Researcher: The target is a ChrR-like cupin domain-containing protein, and the binder is a helical minibinder of 92 residues.

Target sequence: MPAITPFADELNALPPLASRYVDVDALPWRPSGYEGIDIKVLLKDEESGLLTALFRWQPGSVLPLHEHVRIEQTWVLEGSIVDEEGETTVGNFSWRPQGNQHRASAPNGALVLCFFLTPNKFLEGPNAGATLE

Starting binder: MESERRAEMVLRWLEKEYGPLSPRVEELAEILFYAEEEDIREAFRRFARLLEEADERERKVVKAMLENALDTMMVEDPEAKEHIRKLLERLR

Modelled complex:
Amino acid sequence: MPAITPFADELNALPPLASRYVDVDALPWRPSGYEGIDIKVLLKDEESGLLTALFRWQPGSVLPLHEHVRIEQTWVLEGSIVDEEGETTVGNFSWRPQGNQHRASAPNGALVLCFFLTPNKFLEGPNAGATLE
Amino acid sequence: MESERRAEMVLRWLEKEYGPLSPRVEELAEILFYAEEEDIREAFRRFARLLEEADERERKVVKAMLENALDTMMVEDPEAKEHIRKLLERLR
Repeated sequence: MPAITPFADELNALPPLASRYVDVDALPWRPSGYEGIDIKVLLKDEESGLLTALFRWQPGSVLPLHEHVRIEQTWVLEGSIVDEEGETTVGNFSWRPQGNQHRASAPNGALVLCFFLTPNKFLEGPNAGATLE
Repeated sequence: MESERRAEMVLRWLEKEYGPLSPRVEELAEILFYAEEEDIREAFRRFARLLEEADERERKVVKAMLENALDTMMVEDPEAKEHIRKLLERLR
């Protein structure tokens, strides 16, 4: 399956080598599976696992302890993201090496652009497996 | 409980986007989000059988449900994802 922009049928119908120019405002915000956090997917490639998405965090939102199976990159466009090790503030960038585990929160909300290879492994919260009883 | 919350969250979003949801769509969401807690093959067999009875409106909603599951972290098991991909091909 070629890489796509979900909900952009016109772009997804273009020839394989054509450039895609995404109208981000036209794409839907959808539930991420975590309270207070919505996702807008800009680029998805099932074969490589590449996912580029915006995440919109309501103030007070928390993403439970999770492991980055692959490297994750985060650019904060608005607000900030706080974890146990520090904070990524507006206009700044952070990245998580493979195997990094952390919780994240947005005490004052956030809009972030993330580039990562899926999947992430959650160790607690809604997706926690047997490892977090 | 976590599967219940995810099903509720997605159904709420779908209802906002598509209007009132049928009992069939609600049952399909439960099957989907509980699949990883159960027998994945049996869950998706049940899903496929129930989907065969769906009308055009229900199929449109279910397509959005399945696309959302693949686009997010709500379903992570590779076998479950493969079943979802096959279902989406049948809904094209």

Where is the site?

Modeller: It is made mostly of target loops, including P28 to E35, P6, F7 and E46, with strand residues such as K44 and F55 alongside. The binder meets it with helices 1, 4 and 5 and the loop after helix 4. Every structure and outcome here is computed by a prediction model, and none is measured.

Researcher: The first trial changes the binder from E to I at position 2 and R to V at position 92. What happens?

Modeller: The ranking is about the same, so the starting design remains the current lead. Both positions lie at the chain ends, with no stable target contact before or after.

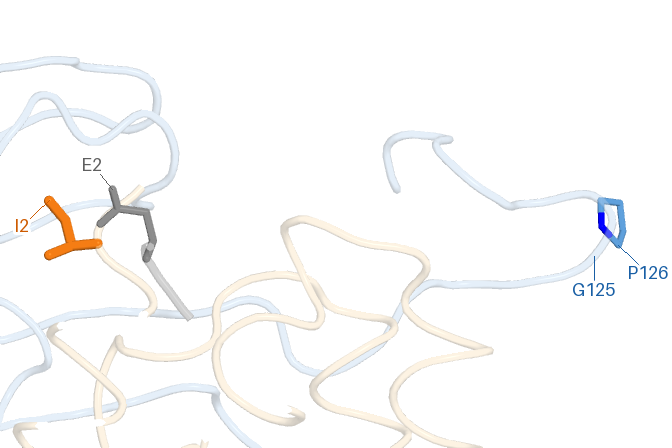
E to I at position 2 with target G125 and P126; close-ups show the old side chain in gray, the new in orange and target residues in blue. Here and below, any dashes link polar atoms that lie close in one sampled model; the description keeps to bonds found in a majority of the models.

Researcher: What about T to S at position 72 and M to F at position 73, in the loop after helix 4?

Modeller: This ranks higher and becomes the current lead. Binder S72 rests against target S32, as threonine does. Where M73 only grazes target S32 and F55, F73 lies against Y34 and F55 and forms a backbone-to-backbone hydrogen bond with S32. A ring plausibly suits those aromatic neighbours, though the mutations are not separated. Binder D71 also stops packing against target R30.

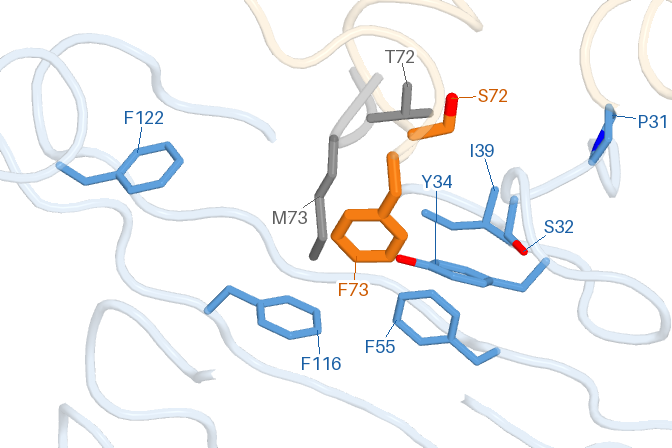
M to F at position 73 and T to S at position 72, with target S32, Y34 and F55 among the residues drawn.

Researcher: And V to Y at position 10 in helix 1, with N to I at position 68 in helix 4?

Modeller: It ranks far below the current lead, with no reliable placement on the target. Isoleucine cannot make the side-chain hydrogen bond that N68 offers target R30, and tyrosine may crowd target P31, which V10 just brushes. Either could be responsible.

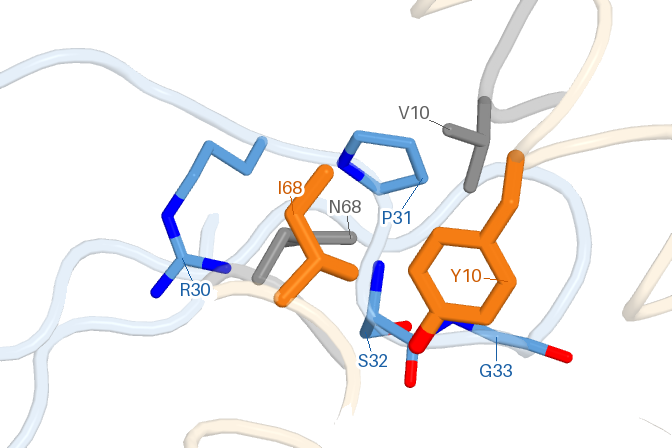
V to Y at position 10 and N to I at position 68, with target R30 to G33.

Researcher: How about M to L at position 9 and V to M at position 10, both in helix 1?

Modeller: That is a poorer predicted binder. In the current lead, M9 stretches along target G33, Y34 and E35, and V10 sits near P31. The variant's pose is uncertain, so I cannot tell which mutation costs it.

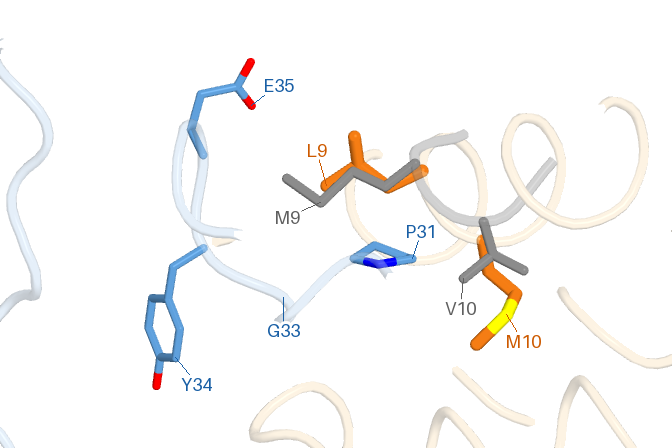
M to L at position 9 and V to M at position 10, with target P31, G33, Y34 and E35.

Researcher: What comes of two loop mutations, S to T at position 72 and D to N at position 77?

Modeller: They rank about level with the current lead, which stays. T72 touches target S32 and I39, and position 77 has no lasting contact either way. Elsewhere there are trades: binder R6 gains a hydrogen bond to the target's G33 backbone, while N68 loses its bond to R30. Since threonine returns without evident cost, F73 probably accounts for the earlier gain.

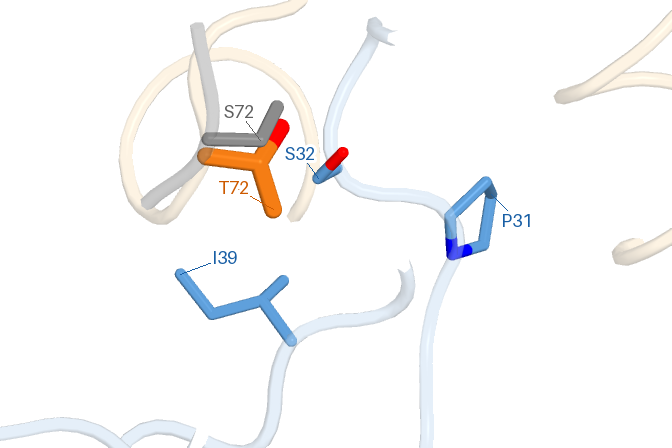
S to T at position 72, with target P31, S32 and I39.

Researcher: Next, W to R at position 13 in helix 1, with S to L at position 72?

Modeller: The ranking drops sharply, and no dependable pose emerges. Binder W13 nestles against target F7, R30 and P31 and hydrogen-bonds to the W29 backbone. Arginine would replace that broad ring with a positive charge near R30, a likely penalty, although leucine could also crowd target S32.

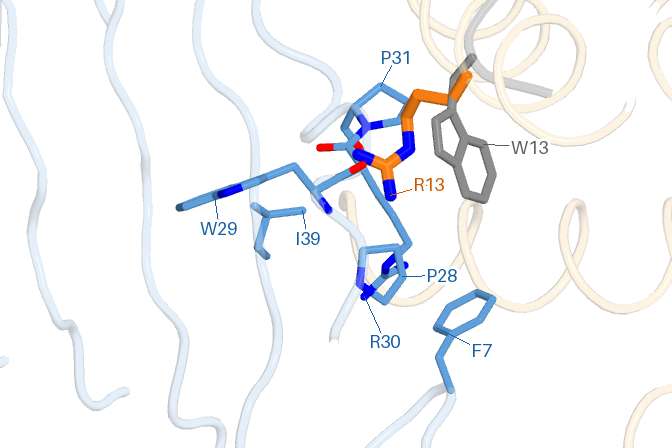
W to R at position 13, laid onto the earlier design's pose, with target F7, W29, R30 and P31.

Researcher: And W to G at position 13 with F to I at position 73?

Modeller: A much poorer predicted binder, which the model cannot place with confidence. Glycine removes the side chain covering target F7, R30 and P31, and may weaken the helix. Isoleucine removes the ring facing target Y34 and F55. Their shares of the loss are unknown.

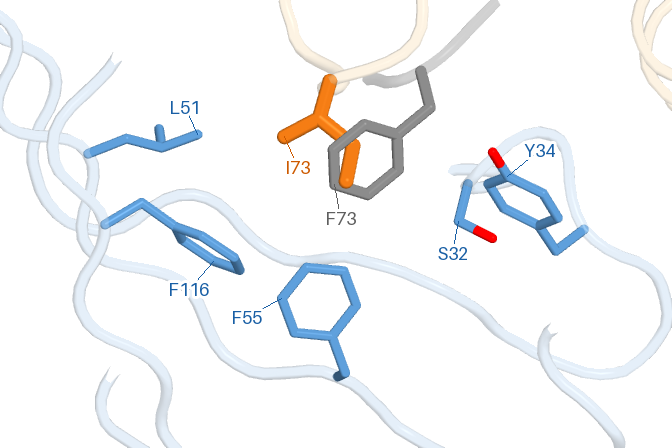
F to I at position 73, with target S32, Y34, L51, F55 and F116.

Researcher: What of A to I at position 64 in helix 4, with F to M at position 73?

Modeller: It ranks lower, and its pose is unresolved. The small A64 sits against target F7, where a branched side chain may not fit. Methionine at 73 also restores a residue that makes only glancing contact in the starting design.

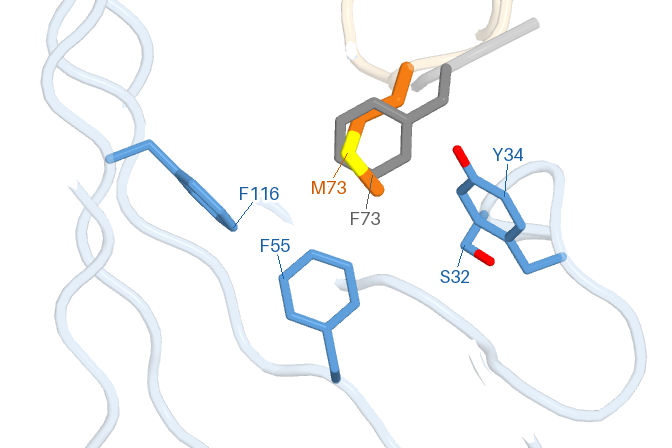
F to M at position 73, with target S32, Y34, F55 and F116.

Researcher: How does E to N at position 2 fare with K to M at position 63, in helix 4?

Modeller: The rank hardly moves, and the current lead stays. Binder E2 skims target G33 and K63 skims D9, and neither replacement holds a contact. Binder M1 settles against target G33 to E35, while M74 leaves S32.

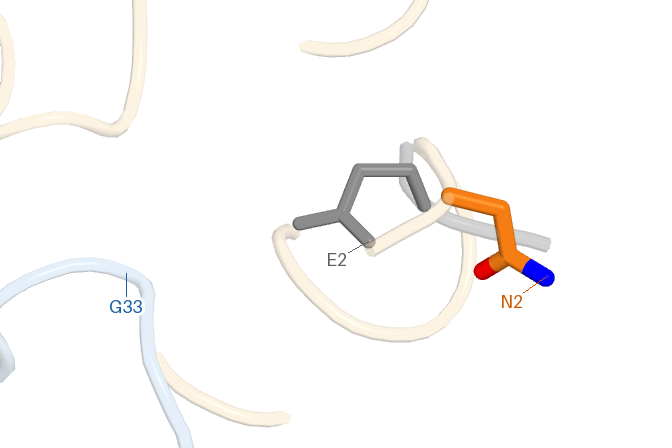
E to N at position 2, with target G33.

Researcher: Then M to F at position 9 and R to Y at position 92?

Modeller: This pair ranks far lower, without a trustworthy pose. A rigid ring may fit poorly where flexible M9 follows target G33 to E35. R92 has no regular target contact, which points toward position 9, but only by inference.

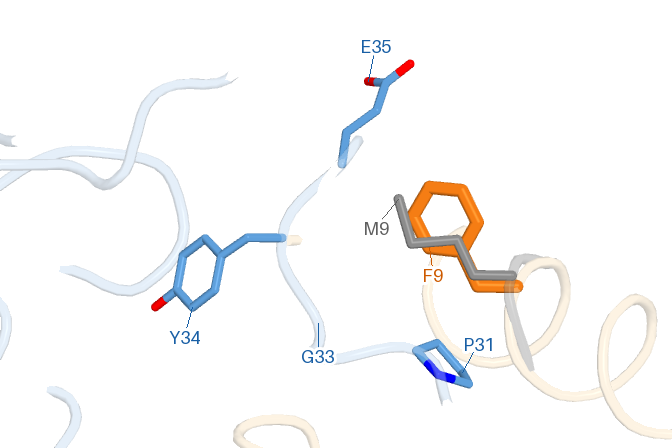
M to F at position 9, with target P31, G33, Y34 and E35.

Researcher: What about W to D at position 13 and R to W at position 85, in helix 5?

Modeller: Predicted binding is much poorer, and the placement is uncertain. Aspartate cannot cover target F7 and P31 as tryptophan does, and losing binder R85 removes a salt bridge to target E46. Both losses could matter.

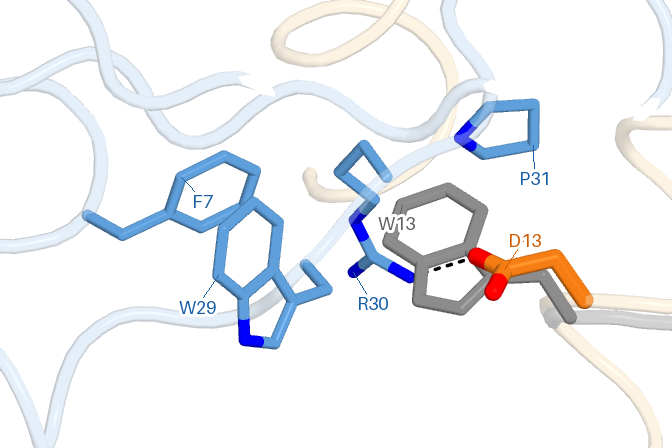
W to D at position 13, with target F7, W29, R30 and P31.

Researcher: And I to M at position 40 in helix 3, with R to P at position 92?

Modeller: It roughly ties with the current lead and is not kept. Neither position engages the target steadily in either form, and the chain's end probably tolerates proline because no helix follows it.

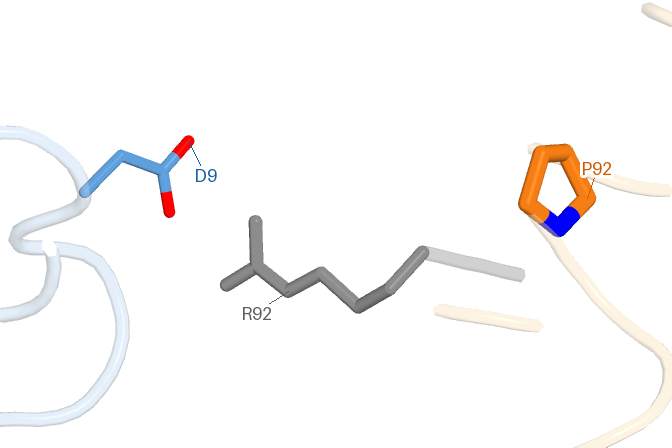
R to P at position 92, with target D9.

Researcher: What happens with V to I at position 10 and W to E at position 13?

Modeller: The design falls far in rank and has no clear pose. Isoleucine adds bulk near target P31, while glutamate gives up the ring against F7, R30 and P31. Arginine, glycine, aspartate and glutamate at 13 all accompany large drops, suggesting that tryptophan matters, although each comes with another mutation.

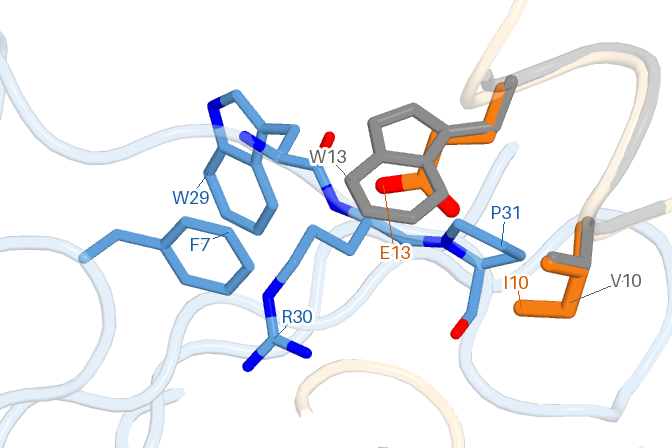
W to E at position 13 and V to I at position 10, laid onto the earlier design's pose, with target F7, W29, R30 and P31.

Researcher: How about E to R at position 2 with F to K at position 73?

Modeller: That ranks lower, with its position on the target in doubt. Lysine would bring a charge to target Y34 and F55, where F73 offers a nonpolar ring. That seems the likelier cause, since E2 only brushes target G33 and tolerates other replacements.

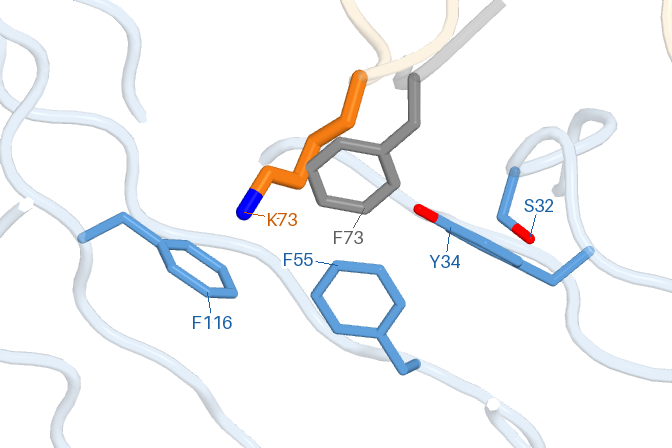
F to K at position 73, with target S32, Y34, F55 and F116.

Researcher: In the same loop, M to Q at position 74 and D to V at position 77?

Modeller: A poorer predicted binder results. M74 lies along target P31, S32 and G33, whereas D77 has no persistent partner on the target. Glutamine may fit that stretch less well, or valine may disturb the binder's loop. Without a reliable pose, the cause stays open.

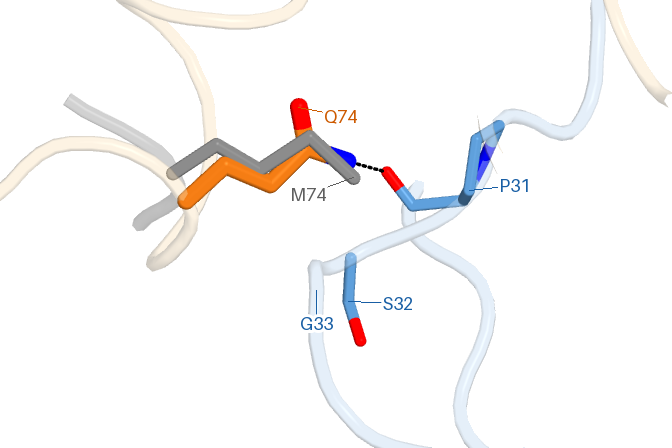
M to Q at position 74, with target P31, S32 and G33.

Researcher: And E to Q at position 67 in helix 4, with M to N at position 74?

Modeller: This ranks far higher and becomes the current lead. Q67 keeps glutamate's contact with target F7 and adds P6. N74 still touches target G33 and now hydrogen-bonds to the backbone of P31 and G33. Binder R6 also bonds to that G33 backbone, and M9 shifts from G33 to P31. Asparagine's shorter reach may position its amide better than glutamine's at 74, and an uncharged residue at 67 may suit its nonpolar neighbours, but neither mutation is isolated.

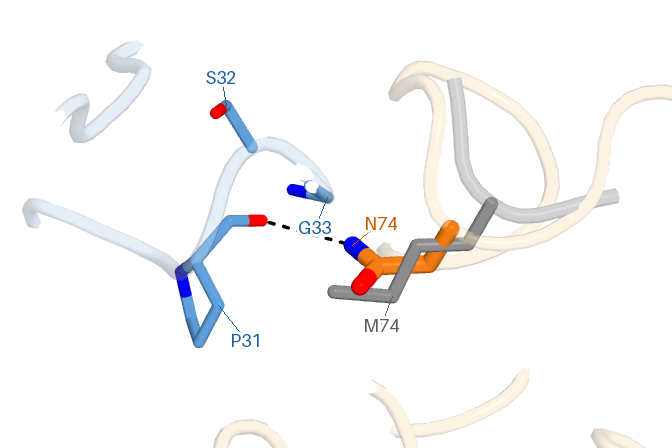
M to N at position 74, with target P31, S32 and G33.

Researcher: What of L to F at position 70 in helix 4, and E to R at position 89 in helix 5?

Modeller: The ranking is essentially unchanged, so neither carries forward. F70 presses against target K44 and E46, which leucine scarcely reaches, and binder F73 adds target F116. However, R89 loses glutamate's contact with target M1, and binder P78 leaves target L132. The gains and losses may cancel.

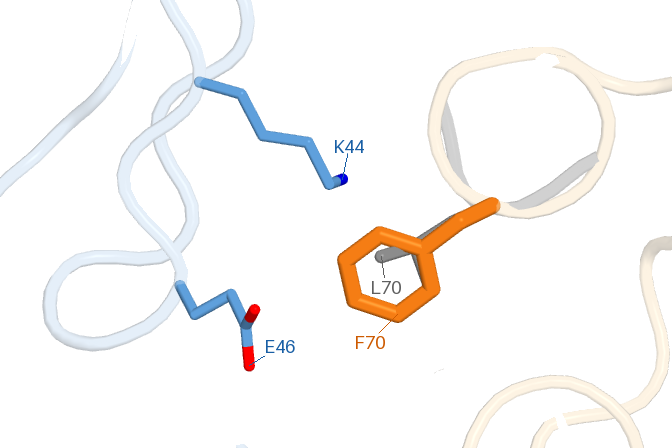
L to F at position 70, with target K44 and E46.

Researcher: How does M to L at position 9 do with Q to I at position 67?

Modeller: It is a better predicted binder and takes over as the current lead. The pose shifts: L9 keeps target P31 but drops E35, and I67 keeps F7 but drops P6. Binder M1 now covers target G33 to E35. Hydrogen bonds from binder N74 to target G33 and binder E76 to target Y34 disappear, as does the contact of P78 with target L132. Nonpolar side chains may suit P31 and F7, but the contacts do not clearly explain the gain. L9 also appears in an earlier, lower-ranked pair, so its context may matter.

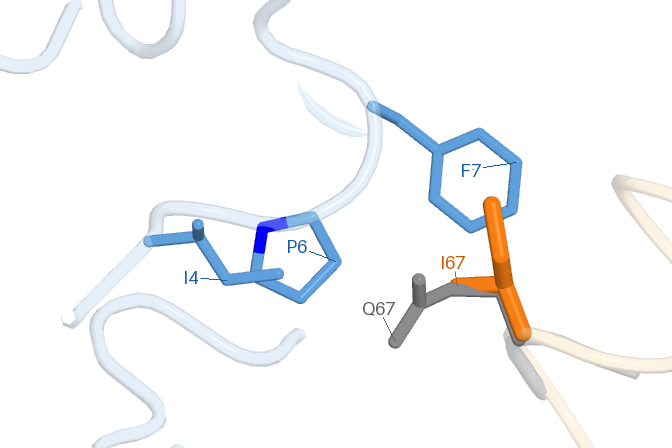
Q to I at position 67, with target I4, P6 and F7.

Researcher: And A to V at position 64 with R to L at position 92?

Modeller: That ranks far lower and cannot be placed reliably. A64 abuts target F7, while R92 has no stable contact. Both valine and isoleucine at 64 accompany losses, suggesting little room there.

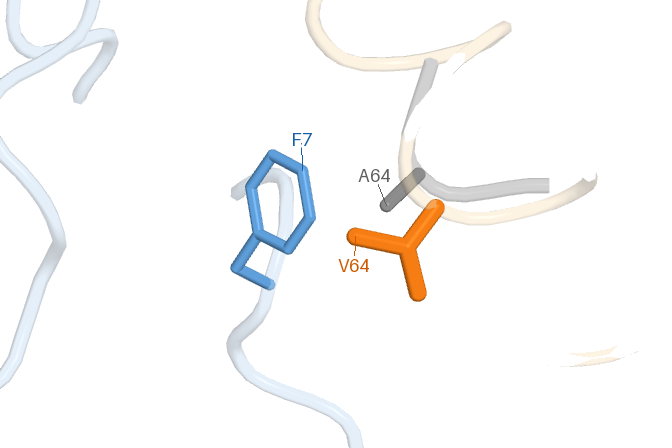
A to V at position 64, laid onto the earlier design's pose, with target F7.

Researcher: Which design is best overall?

Modeller: The one carrying L9, I67, S72, F73 and N74. It ranks far above the start, and its predicted interface is confident.

Final binder: MESERRAELVLRWLEKEYGPLSPRVEELAEILFYAEEEDIREAFRRFARLLEEADERERKVVKAMLINALDSFNVEDPEAKEHIRKLLERLR

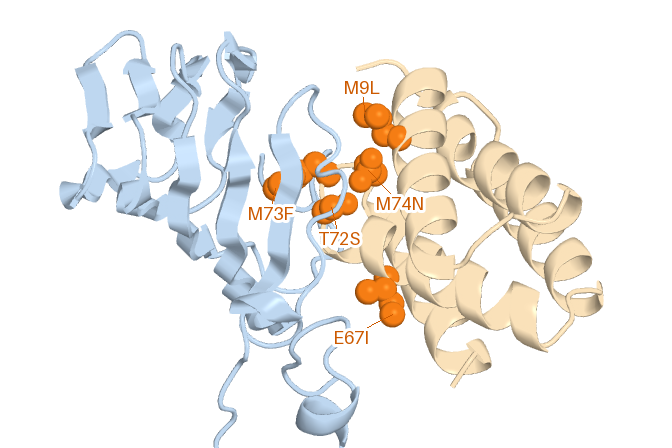
The whole final complex, with the target pale blue, the binder pale orange and side chains that differ from the start as orange spheres.

Researcher: So what does this target want from a binder?

Modeller: The predictions favor aromatic anchors: binder W13 against target F7, R30 and P31, and binder F73 against target Y34 and F55, with its backbone bonded to S32. They favor a short amide at 74 for the target's P31 backbone, and accept serine or threonine at 72. In the best design, small A64 and nonpolar I67 meet target F7, while L9 and V10 meet target P31. Polar links surround these: binder N68 and D71 pair with target R30, and binder R5, R6 and R85 with target E35, the G33 backbone and E46, respectively.

The predictions disfavor charged residues or glycine at 13, losing the ring at 73, enlarging 10 or 64, and probably a ring at 9. Positions 2, 40 and 92 show no sign of offering gains. Because every trial pairs mutations, these preferences remain inferences.